# Designing an antibody against human SUSD2

A protein surface that mixes charged loops with an exposed nonpolar patch poses a chemical problem: a binder must cover the patch while compensating each polar group for the water it loses. This site on human Sushi domain-containing protein 2 (SUSD2) was such a surface, with arginine-bearing loops beside a helix carrying a phenylalanine. The binder was an antibody Fv, with heavy (HC) and light (LC) chains numbered sequentially along each chain shown.

Target sequence: RLASAFGDPHFVTFDGTNFTFNGRGEYVLLEAALTDLRVQARAQPGTMSNGTETRGTGLTAVAVQEGNSDVVEVRLANRTGGLEVLLNQEVLSFTEQSWMDLKGMFLSVAAGDRVSIMLASGAGLEVSVQGPFLSVSVLLPEKFLTHTHGLLGTLNNDPTDDFTLHSGRVLPPGTSPQELFLFGANWTVHNASSL

Starting design: VH: QVTLVESGGGVVQPGRSLRLSCAFSGFSLSSHGYDVGWIRQAPGKGLEWVALIWYDDEKRYNPALKSRFTISRDNSKNTLYLQMNSLRAEDTAVYFCARERYYDNSGKAFDIWGQGTTVTVSS VL: DIQMTQSPSFLSASVGDRVSITCKASQGISSYVAWYQQKPGKAPKLLIYDASTLQSGVPDRFSGSGSGTDFTLTISSLQPEDFATYYCQQLAIYPLTFGQGTKLEIK

This is the structural model for those sequences.
């Protein structure tokens, strides 16, 4: 099952719910206790090609760890455009080859602007550049059914509970823009939990 | 039920400093999704944006004022501040604090305003 | 910086008239425009956001239109309480900027 986040940032949950959350900070996209999978993203204003700062935000970095795997971060490159990949906070080079077999995951890079990550569980991430921001897709195998939380929702074939807060409280369908912002803000990553 | 009350205005000589305060009631300054700031209006003139502080504590300024004015807040007192240094005659204005609705991607606007406090810079 | 140019600067009209105030941005700003009403001695009041969406509690005789660079505030049937100065504002790019204002006088 597929979920995505792109643009300013627009989210499509695993169960197909669409929403926009212009947060500023670091957020939990996905947590799944089944495999101890954690996916986090950073949202911040972007810089347009003419140097102008955007009023809204989008994703500029995403980080992933599963169990005791290495920690991989993919972020917008400051100097060159395209993407940087960090392994345990150190920048990787793909000049010799376009892939790496890491602890608990496999990475591949296409054209310097697309990164694919395959995790031992069969979960996958695809990250690409889209304007001043990242586009992120997350693919989960069926074994994750009923085991997910975060901004990308609960994978249970029921979109009505995708706005589940950290406490377990569910916001109803037809939630106002203000309430959606509170849902997004509820999944803020605090310093101790940051990857 | 949300109210904004400015204070700290007055008559001051050029070159001096003044700090304005804006007390919020019915709304917490730490609330996600709202930014707060200052807009001023010189006598008989239009509105001019001064500064904005984001709910996550980032600040943005009118470039003409950035070297002399500092926006800040104290969440424990639920109060927004504007420190104005090296005041000039052209800074004479009514200063409004206002709340910007940030959470609505397309609906950003200053939806609640205080009644303003008057600053007069003259010798 | 984005300049917001309002016209007219002054407008005189009778109760019941349909009036329009225009605002032109110096570059494209999509629909990120708000309109405010300000009565003498008072703070501005939000009327319209997102170029055309009516703020809660604002009478439906007020309407907004436009996108890109050209925006219009329309009052469909002018009332005595609509005597005020009206401002447009762009919220697309910092610094946030207002139009020069339009003073509406009742004949």
């Amino acid at each position: 099952r597929l979920a995505s986040a792109f643009g300013d940032p627009h989210f499509v949950t695993f169960d197909g719910t669409n929403f926009t959350f212009n947060g500023r900070g670091e957020y939990v996209l996905l947590e799944a206790a089944l495999t101890d999978l954690r996916v986090q993203a950073r949202a911040q204003p972007g810089t347009m090609s003419n140097g102008t700062e955007t009023r809204g935000t989008g994703l500029t970095a995403v980080a992933v760890q599963e169990g005791n795997s290495d920690v991989v971060e993919v972020r917008l490159a400051n100097r060159t455009g395209g993407l940087e990949v960090l392994l345990n906070q150190e920048v990787l080079s793909f000049t010799e080859q376009s892939w790496m077999d890491l602890k608990g995951m496999f990475l591949s890079v296409a054209a310097g602007d697309r990164v694919s990550i395959m995790l031992a569980s069969g979960a996958g991430l695809e990250v690409s550049v889209q304007g001043p921001f990242l586009s992120v897709s997350v693919l989960l195998p069926e074994k994750f059914l009923t085991h997910t939380h975060g901004l990308l929702g609960t994978l249970n074939n029921d979109p009505t509970d995708d706005f589940t807060l950290h406490s377990g409280r569910v916001l109803p369908p037809g939630t106002s823009p203000q309430e959606l912002f509170l849902f997004g803000a509820n999944w803020t990553v605090h310093n101790a939990s940051s990857l | 039920q949300v109210t904004l009350v400015e204070s700290g205005g007055g008559v001051v000589q050029p070159g001096r400093s003044l700090r304005l305060s804006c007390a919020f009631s019915g709304f917490s300054l730490s609330s996600h999704g709202y930014d707060v700031g200052w807009i001023r209006q010189a006598p008989g003139k239009g509105l001019e944006w001064v500064a904005l502080i984001w709910y996550d504590d980032e600040k943005r300024y009118n470039p003409a004022l950035k070297s002399r004015f500092t926006i800040s807040r104290d969440n424990s007192k639920n109060t927004l501040y504007l420190q104005m240094n090296s005041l000039r005659a052209e800074d004479t204005a009514v200063y409004f604090c206002a709340r910007e609705r940030y959470y609505d991607n397309s609906g950003k606007a200053f939806d609640i305003w205080g009644q303003g406090t008057t600053v007069t810079v003259s010798s | 910086d984005i300049q917001m140019t309002q016209s007219p600067s002054f407008l005189s009209a009778s109760v019941g008239d349909r009036v329009s105030i225009t605002c032109k941005a110096s570059q494209g700003i999509s629909s990120y425009v708000a309109w405010y009403q300000q009565k003498p001695g008072k703070a501005p009041k939000l009327l319209i956001y997102d170029a055309s969406t009516l703020q809660s509690g604002v009478p439906d005789r007020f309407s907004g239109s436009g996108s890109g660079t050209d925006f219009t505030l329309t009052i469909s049937s002018l009332q005595p309480e609509d005597f005020a100065t009206y401002y447009c504002q762009q919220l697309a790019i910092y610094p946030l900027t207002f139009g020069q204002g339009t003073k509406l006088e009742i004949k």

All structures and outcomes were computed from models of the interface, and none was measured. Each step was built on and compared with the reference, the best design up to that point.

1. HC lysine 108, which lay against target Arg55, was changed to aspartate. The change was predicted to be tolerated, with no clear gain, and the starting design remained the reference. Asp108 kept the packing and added a salt bridge to Arg55, but HC His32 and Tyr34 lost contacts with the target helix, perhaps cancelling the benefit.

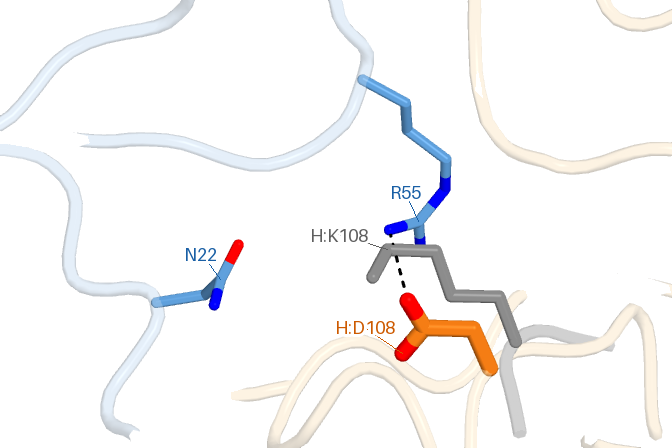
HC lysine 108 to aspartate, with the old side chain gray, the new one orange, and target Asn22 and Arg55 blue. The close-ups each come from a single predicted structure, whose polar contacts are dashed; the text follows the consensus of the predictions, so the two can differ.

2. HC tryptophan 54, packed against target Arg24 and Pro45, was changed to glutamine. This was predicted to be damaging and was not kept. Gln54 still touched Arg24 and hydrogen-bonded to it, but no longer covered Pro45. A flexible amide probably could not replace the broad surface of the indole ring.

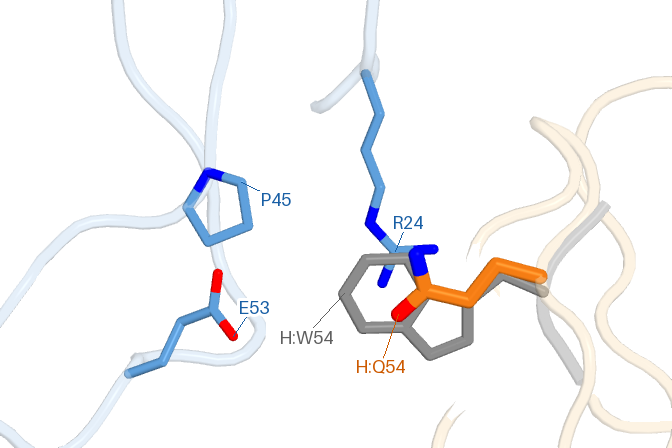
HC tryptophan 54 to glutamine, with target Arg24, Pro45 and Glu53.

3. HC glutamate 100, salt-bridged to target Arg55, was changed to arginine. Predicted to be severely damaging, the change was discarded. The complex could not be modelled with confidence, so its contacts were unknown, although repulsion between the arginines was a likely cause.

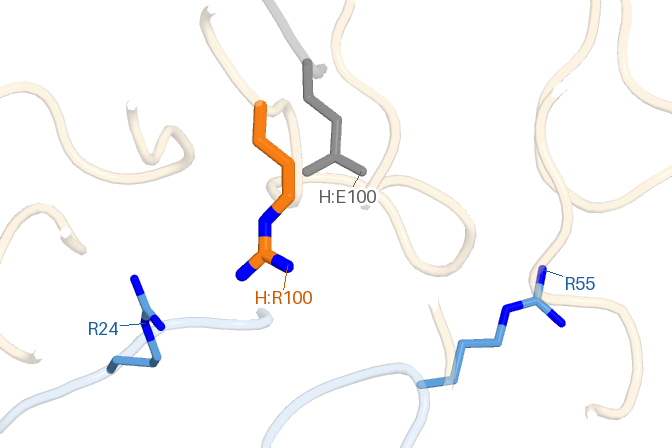
HC glutamate 100 to arginine, with target Arg24 and Arg55.

4. The same partner of target Arg55, HC glutamate 100, was changed to aspartate. This step was predicted to be advantageous and gave a new reference. Asp100 preserved the salt bridge, while Arg55 gained another with HC Asp35 and a backbone hydrogen bond with LC Ala92. The shorter acid may have positioned the arginine where these neighbours could share it.

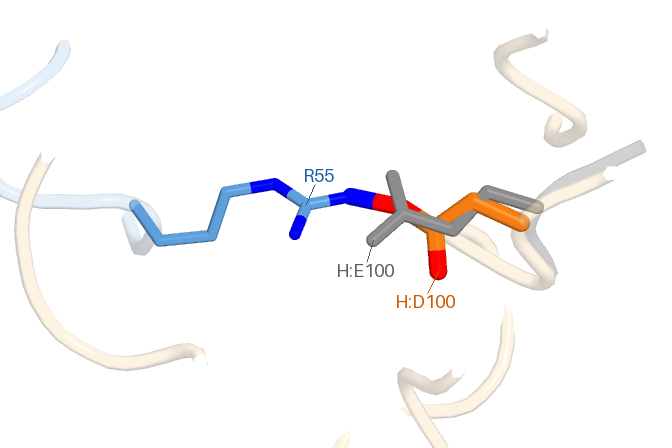
HC glutamate 100 to aspartate, with target Arg55.

5. HC histidine 32 to tyrosine was combined with HC tyrosine 102 to aspartate. His32 had grazed target Phe181 and Ala185; Tyr102 had packed against target Asn22, Arg24 and Phe181 and hydrogen-bonded to the Asn22 backbone. The pair was predicted to be damaging and was dropped. Tyr32 settled against the helix, and Asp102 formed salt bridges with target Arg24 and Arg55. These gains may not have repaid the loss of the ring at 102, though neither change was tested alone.

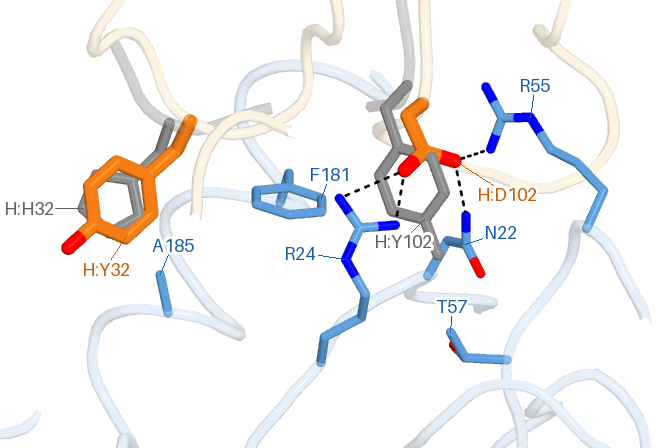
HC histidine 32 to tyrosine and tyrosine 102 to aspartate, with target Asn22, Arg24, Arg55, Phe181 and Ala185.

6. HC aspartate 35 to tryptophan accompanied LC isoleucine 93 to glutamate. Asp35 had formed salt bridges with target Arg24 and Arg55, whereas Ile93 had only skirted the target loop from Thr52 to Arg55. The combination was predicted to be severely damaging, and the reference stood. Glu93 hydrogen-bonded to Thr52, but Trp35 hardly reached either arginine, and HC Tyr55 lost its packing. Trading a paired charge for bulk was a plausible cause, though Glu93 may have contributed.

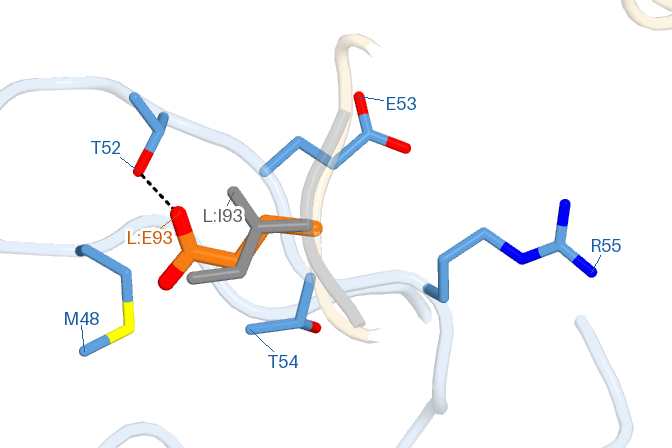
LC isoleucine 93 to glutamate, with target Met48 and Thr52 through Arg55.

7. HC histidine 32 to methionine was paired with LC leucine 91 to valine. The old contacts were marginal, His32 with target Phe181 and Ala185, and Leu91 with target Arg55. Predicted to be advantageous, both changes entered the reference. Met32 rested against target Leu182, Val91 stayed at the fringe of Arg55, and HC Asn105 gained packing with target Asn22. A flexible nonpolar side chain plausibly suited Leu182, but the credit could not be divided.

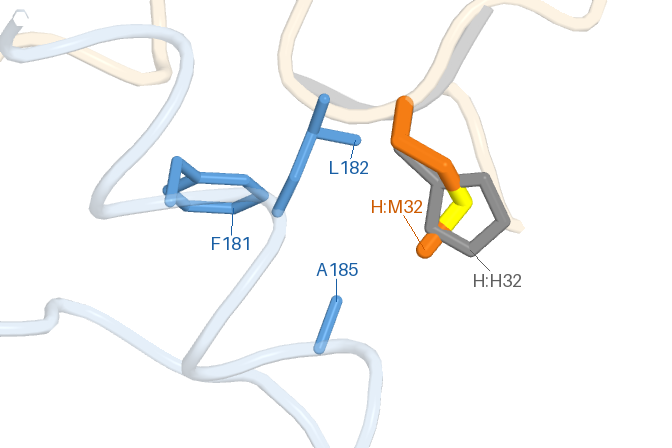
HC histidine 32 to methionine, with target Phe181, Leu182 and Ala185.

8. HC leucine 52 to serine came with HC aspartate 100 to tryptophan. Leu52 had brushed target Arg55, the salt-bridge partner of Asp100. Together they were predicted to be damaging, and neither was retained. Ser52 made no lasting target contact, and Trp100 lay against Arg55 without balancing its charge. This fitted the preference for an acid at 100 suggested by steps 3 and 4, although the serine's share was unknown.

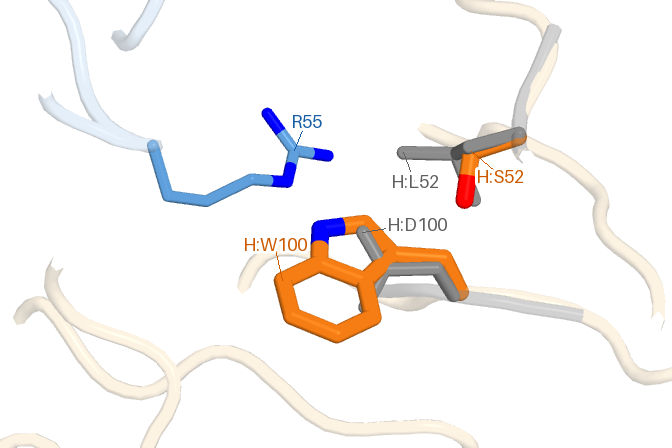
HC leucine 52 to serine and aspartate 100 to tryptophan beside target Arg55, with the old binder overlaid on the new pose.

9. HC aspartate 35 to tryptophan was next combined with HC leucine 52 to methionine. In this reference Asp35 was salt-bridged to target Arg24, and Leu52 scarcely met target Arg55. The step was predicted to be damaging and was set aside. Both new side chains only grazed Arg55, and HC Trp54 lost its packing against target Arg24 and Pro45. As in step 6, a large ring at 35 may have disturbed its neighbours.

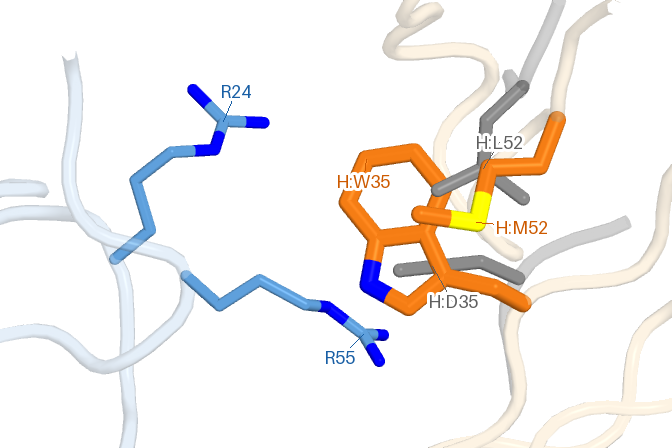
HC aspartate 35 to tryptophan and leucine 52 to methionine, with target Arg24 and Arg55.

10. HC aspartate 35 to glutamate was made alongside HC tyrosine 103 to asparagine. Asp35 had paired with target Arg24, and Tyr103 had covered Pro177, Gln178 and Phe181 on the target helix. The reference was kept, as these changes were predicted to be severely damaging. Glu35 paired with target Arg55 instead, while Asn103 left the helix to hydrogen-bond with target Asn22. Uncovering the helix, redirecting the acid, or both could have been responsible.

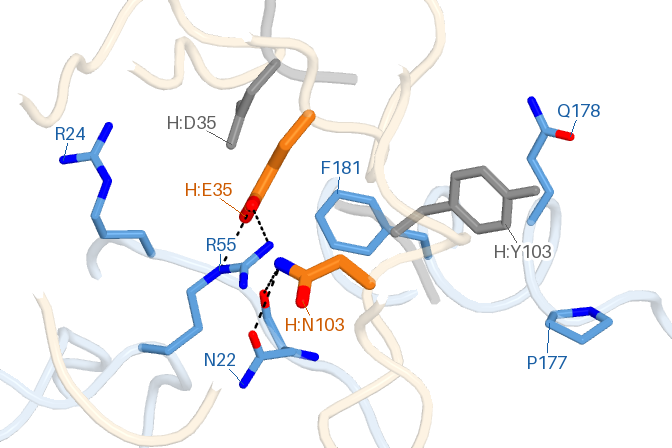
HC aspartate 35 to glutamate and tyrosine 103 to asparagine, with target Asn22, Arg24, Arg55, Pro177, Gln178 and Phe181.

11. HC leucine 52 to glutamate was joined by LC alanine 92 to histidine. Leu52 had lightly touched target Arg55, with which Ala92 shared a backbone-to-backbone hydrogen bond. The pair was predicted to be slightly advantageous and was carried into the reference. Glu52 formed a salt bridge with Arg55, and His92 preserved the backbone bond. The added charge pairing may have helped, although it was not isolated, and HC Asp56 lost its bridge to target Arg24.

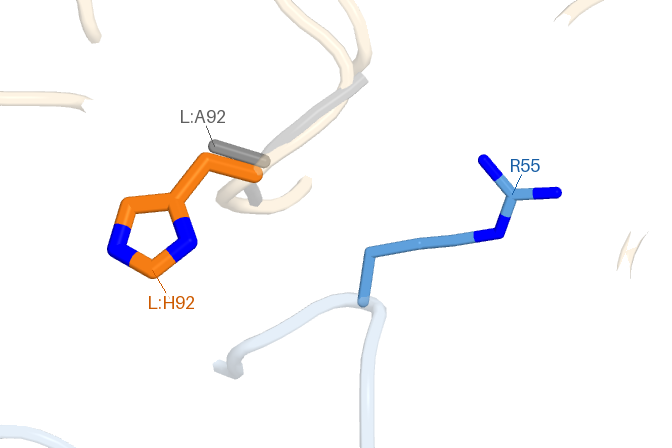
LC alanine 92 to histidine, with target Arg55.

12. HC tryptophan 54 to tyrosine was coupled with HC aspartate 56 to glutamine. Trp54 had covered target Arg24 and Pro45, while Asp56 sat at the edge of Arg24. This pairing, predicted to be severely damaging, was rejected. Tyr54 packed against Arg24 but not Pro45, and Gln56 remained peripheral. Read with step 2, this suggested that the full indole surface mattered, though removing the acid may also have hurt.

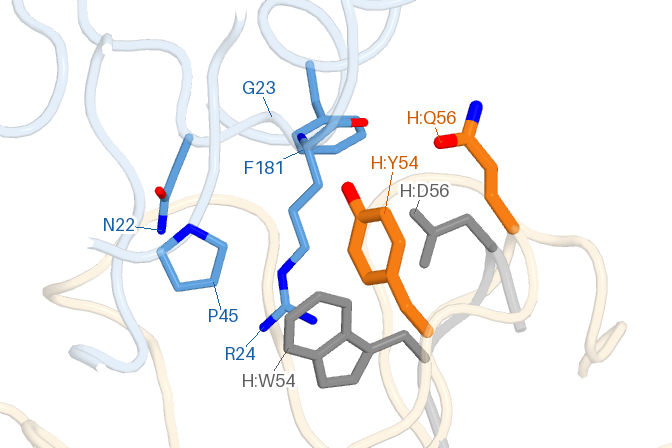
HC tryptophan 54 to tyrosine and aspartate 56 to glutamine, with target Asn22, Arg24, Pro45 and Phe181.

13. LC leucine 96, which rested against target Arg55, was changed to glutamate. The change was predicted to be tolerated but essentially neutral, leaving the reference in place. Glu96 kept the packing and added a salt bridge, while LC Tyr94 lost its hydrogen bond to Arg55. With HC Glu52 and Asp100 already present, another acid probably had little to offer.

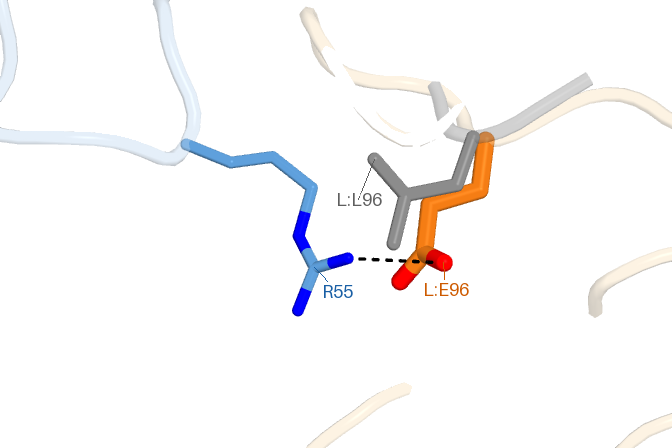
LC leucine 96 to glutamate, with target Arg55.

14. LC isoleucine 93, in glancing contact with target Thr52, Glu53 and Arg55, was changed to serine. It was predicted to be slightly damaging and was not adopted. Ser93 was likewise only loosely engaged, so its own contacts did not explain the result. An indirect effect was possible, since HC Glu52 lost its salt bridge to Arg55.

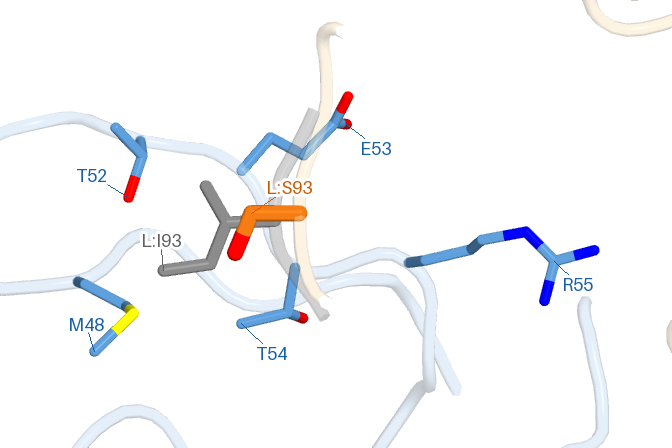
LC isoleucine 93 to serine, with target Met48 and Thr52 through Arg55.

The best design was the reference from step 11, carrying HC Met32, Glu52 and Asp100 with LC Val91 and His92. It was predicted to be far better than the start, and its interface was modelled with moderate confidence.

Final design: VH: QVTLVESGGGVVQPGRSLRLSCAFSGFSLSSMGYDVGWIRQAPGKGLEWVAEIWYDDEKRYNPALKSRFTISRDNSKNTLYLQMNSLRAEDTAVYFCARDRYYDNSGKAFDIWGQGTTVTVSS VL: DIQMTQSPSFLSASVGDRVSITCKASQGISSYVAWYQQKPGKAPKLLIYDASTLQSGVPDRFSGSGSGTDFTLTISSLQPEDFATYYCQQVHIYPLTFGQGTKLEIK

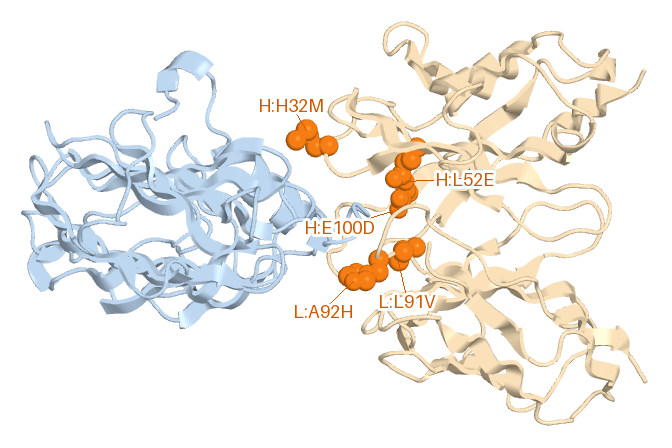
The final complex, with the target pale blue, the binder pale orange, and side chains that differ from the start as orange spheres.

Overall, the predictions favored a binder that met the target's arginines with well-placed acids and broad rings. Target Arg55 was best served by aspartate at HC 100, supported by glutamate at HC 52, the backbone of LC 92, and packing from LC Tyr94 and Leu96. Around target Arg24 the favored designs kept aspartate at HC 35, tryptophan at HC 54, and tyrosines at HC 55 and 102. Those tyrosines joined HC Tyr103 in covering Phe181 on the target helix. Polar side chains served the margins, with HC Tyr34 hydrogen-bonded to target Gln178, HC Asn105 to the target backbone at Thr20 and Asn22, and HC Arg60 salt-bridged to target Glu53.

The predictions disfavored a positive charge at HC 100 and a smaller side chain at HC 54. On the weaker evidence of paired changes, they also disfavored bulky rings at HC 35 or 100 and small polar replacements for HC Tyr102 or Tyr103. Further acids at HC 108 or LC 96 brought no clear predicted gain, so a new salt bridge was best judged together with the contacts lost around it.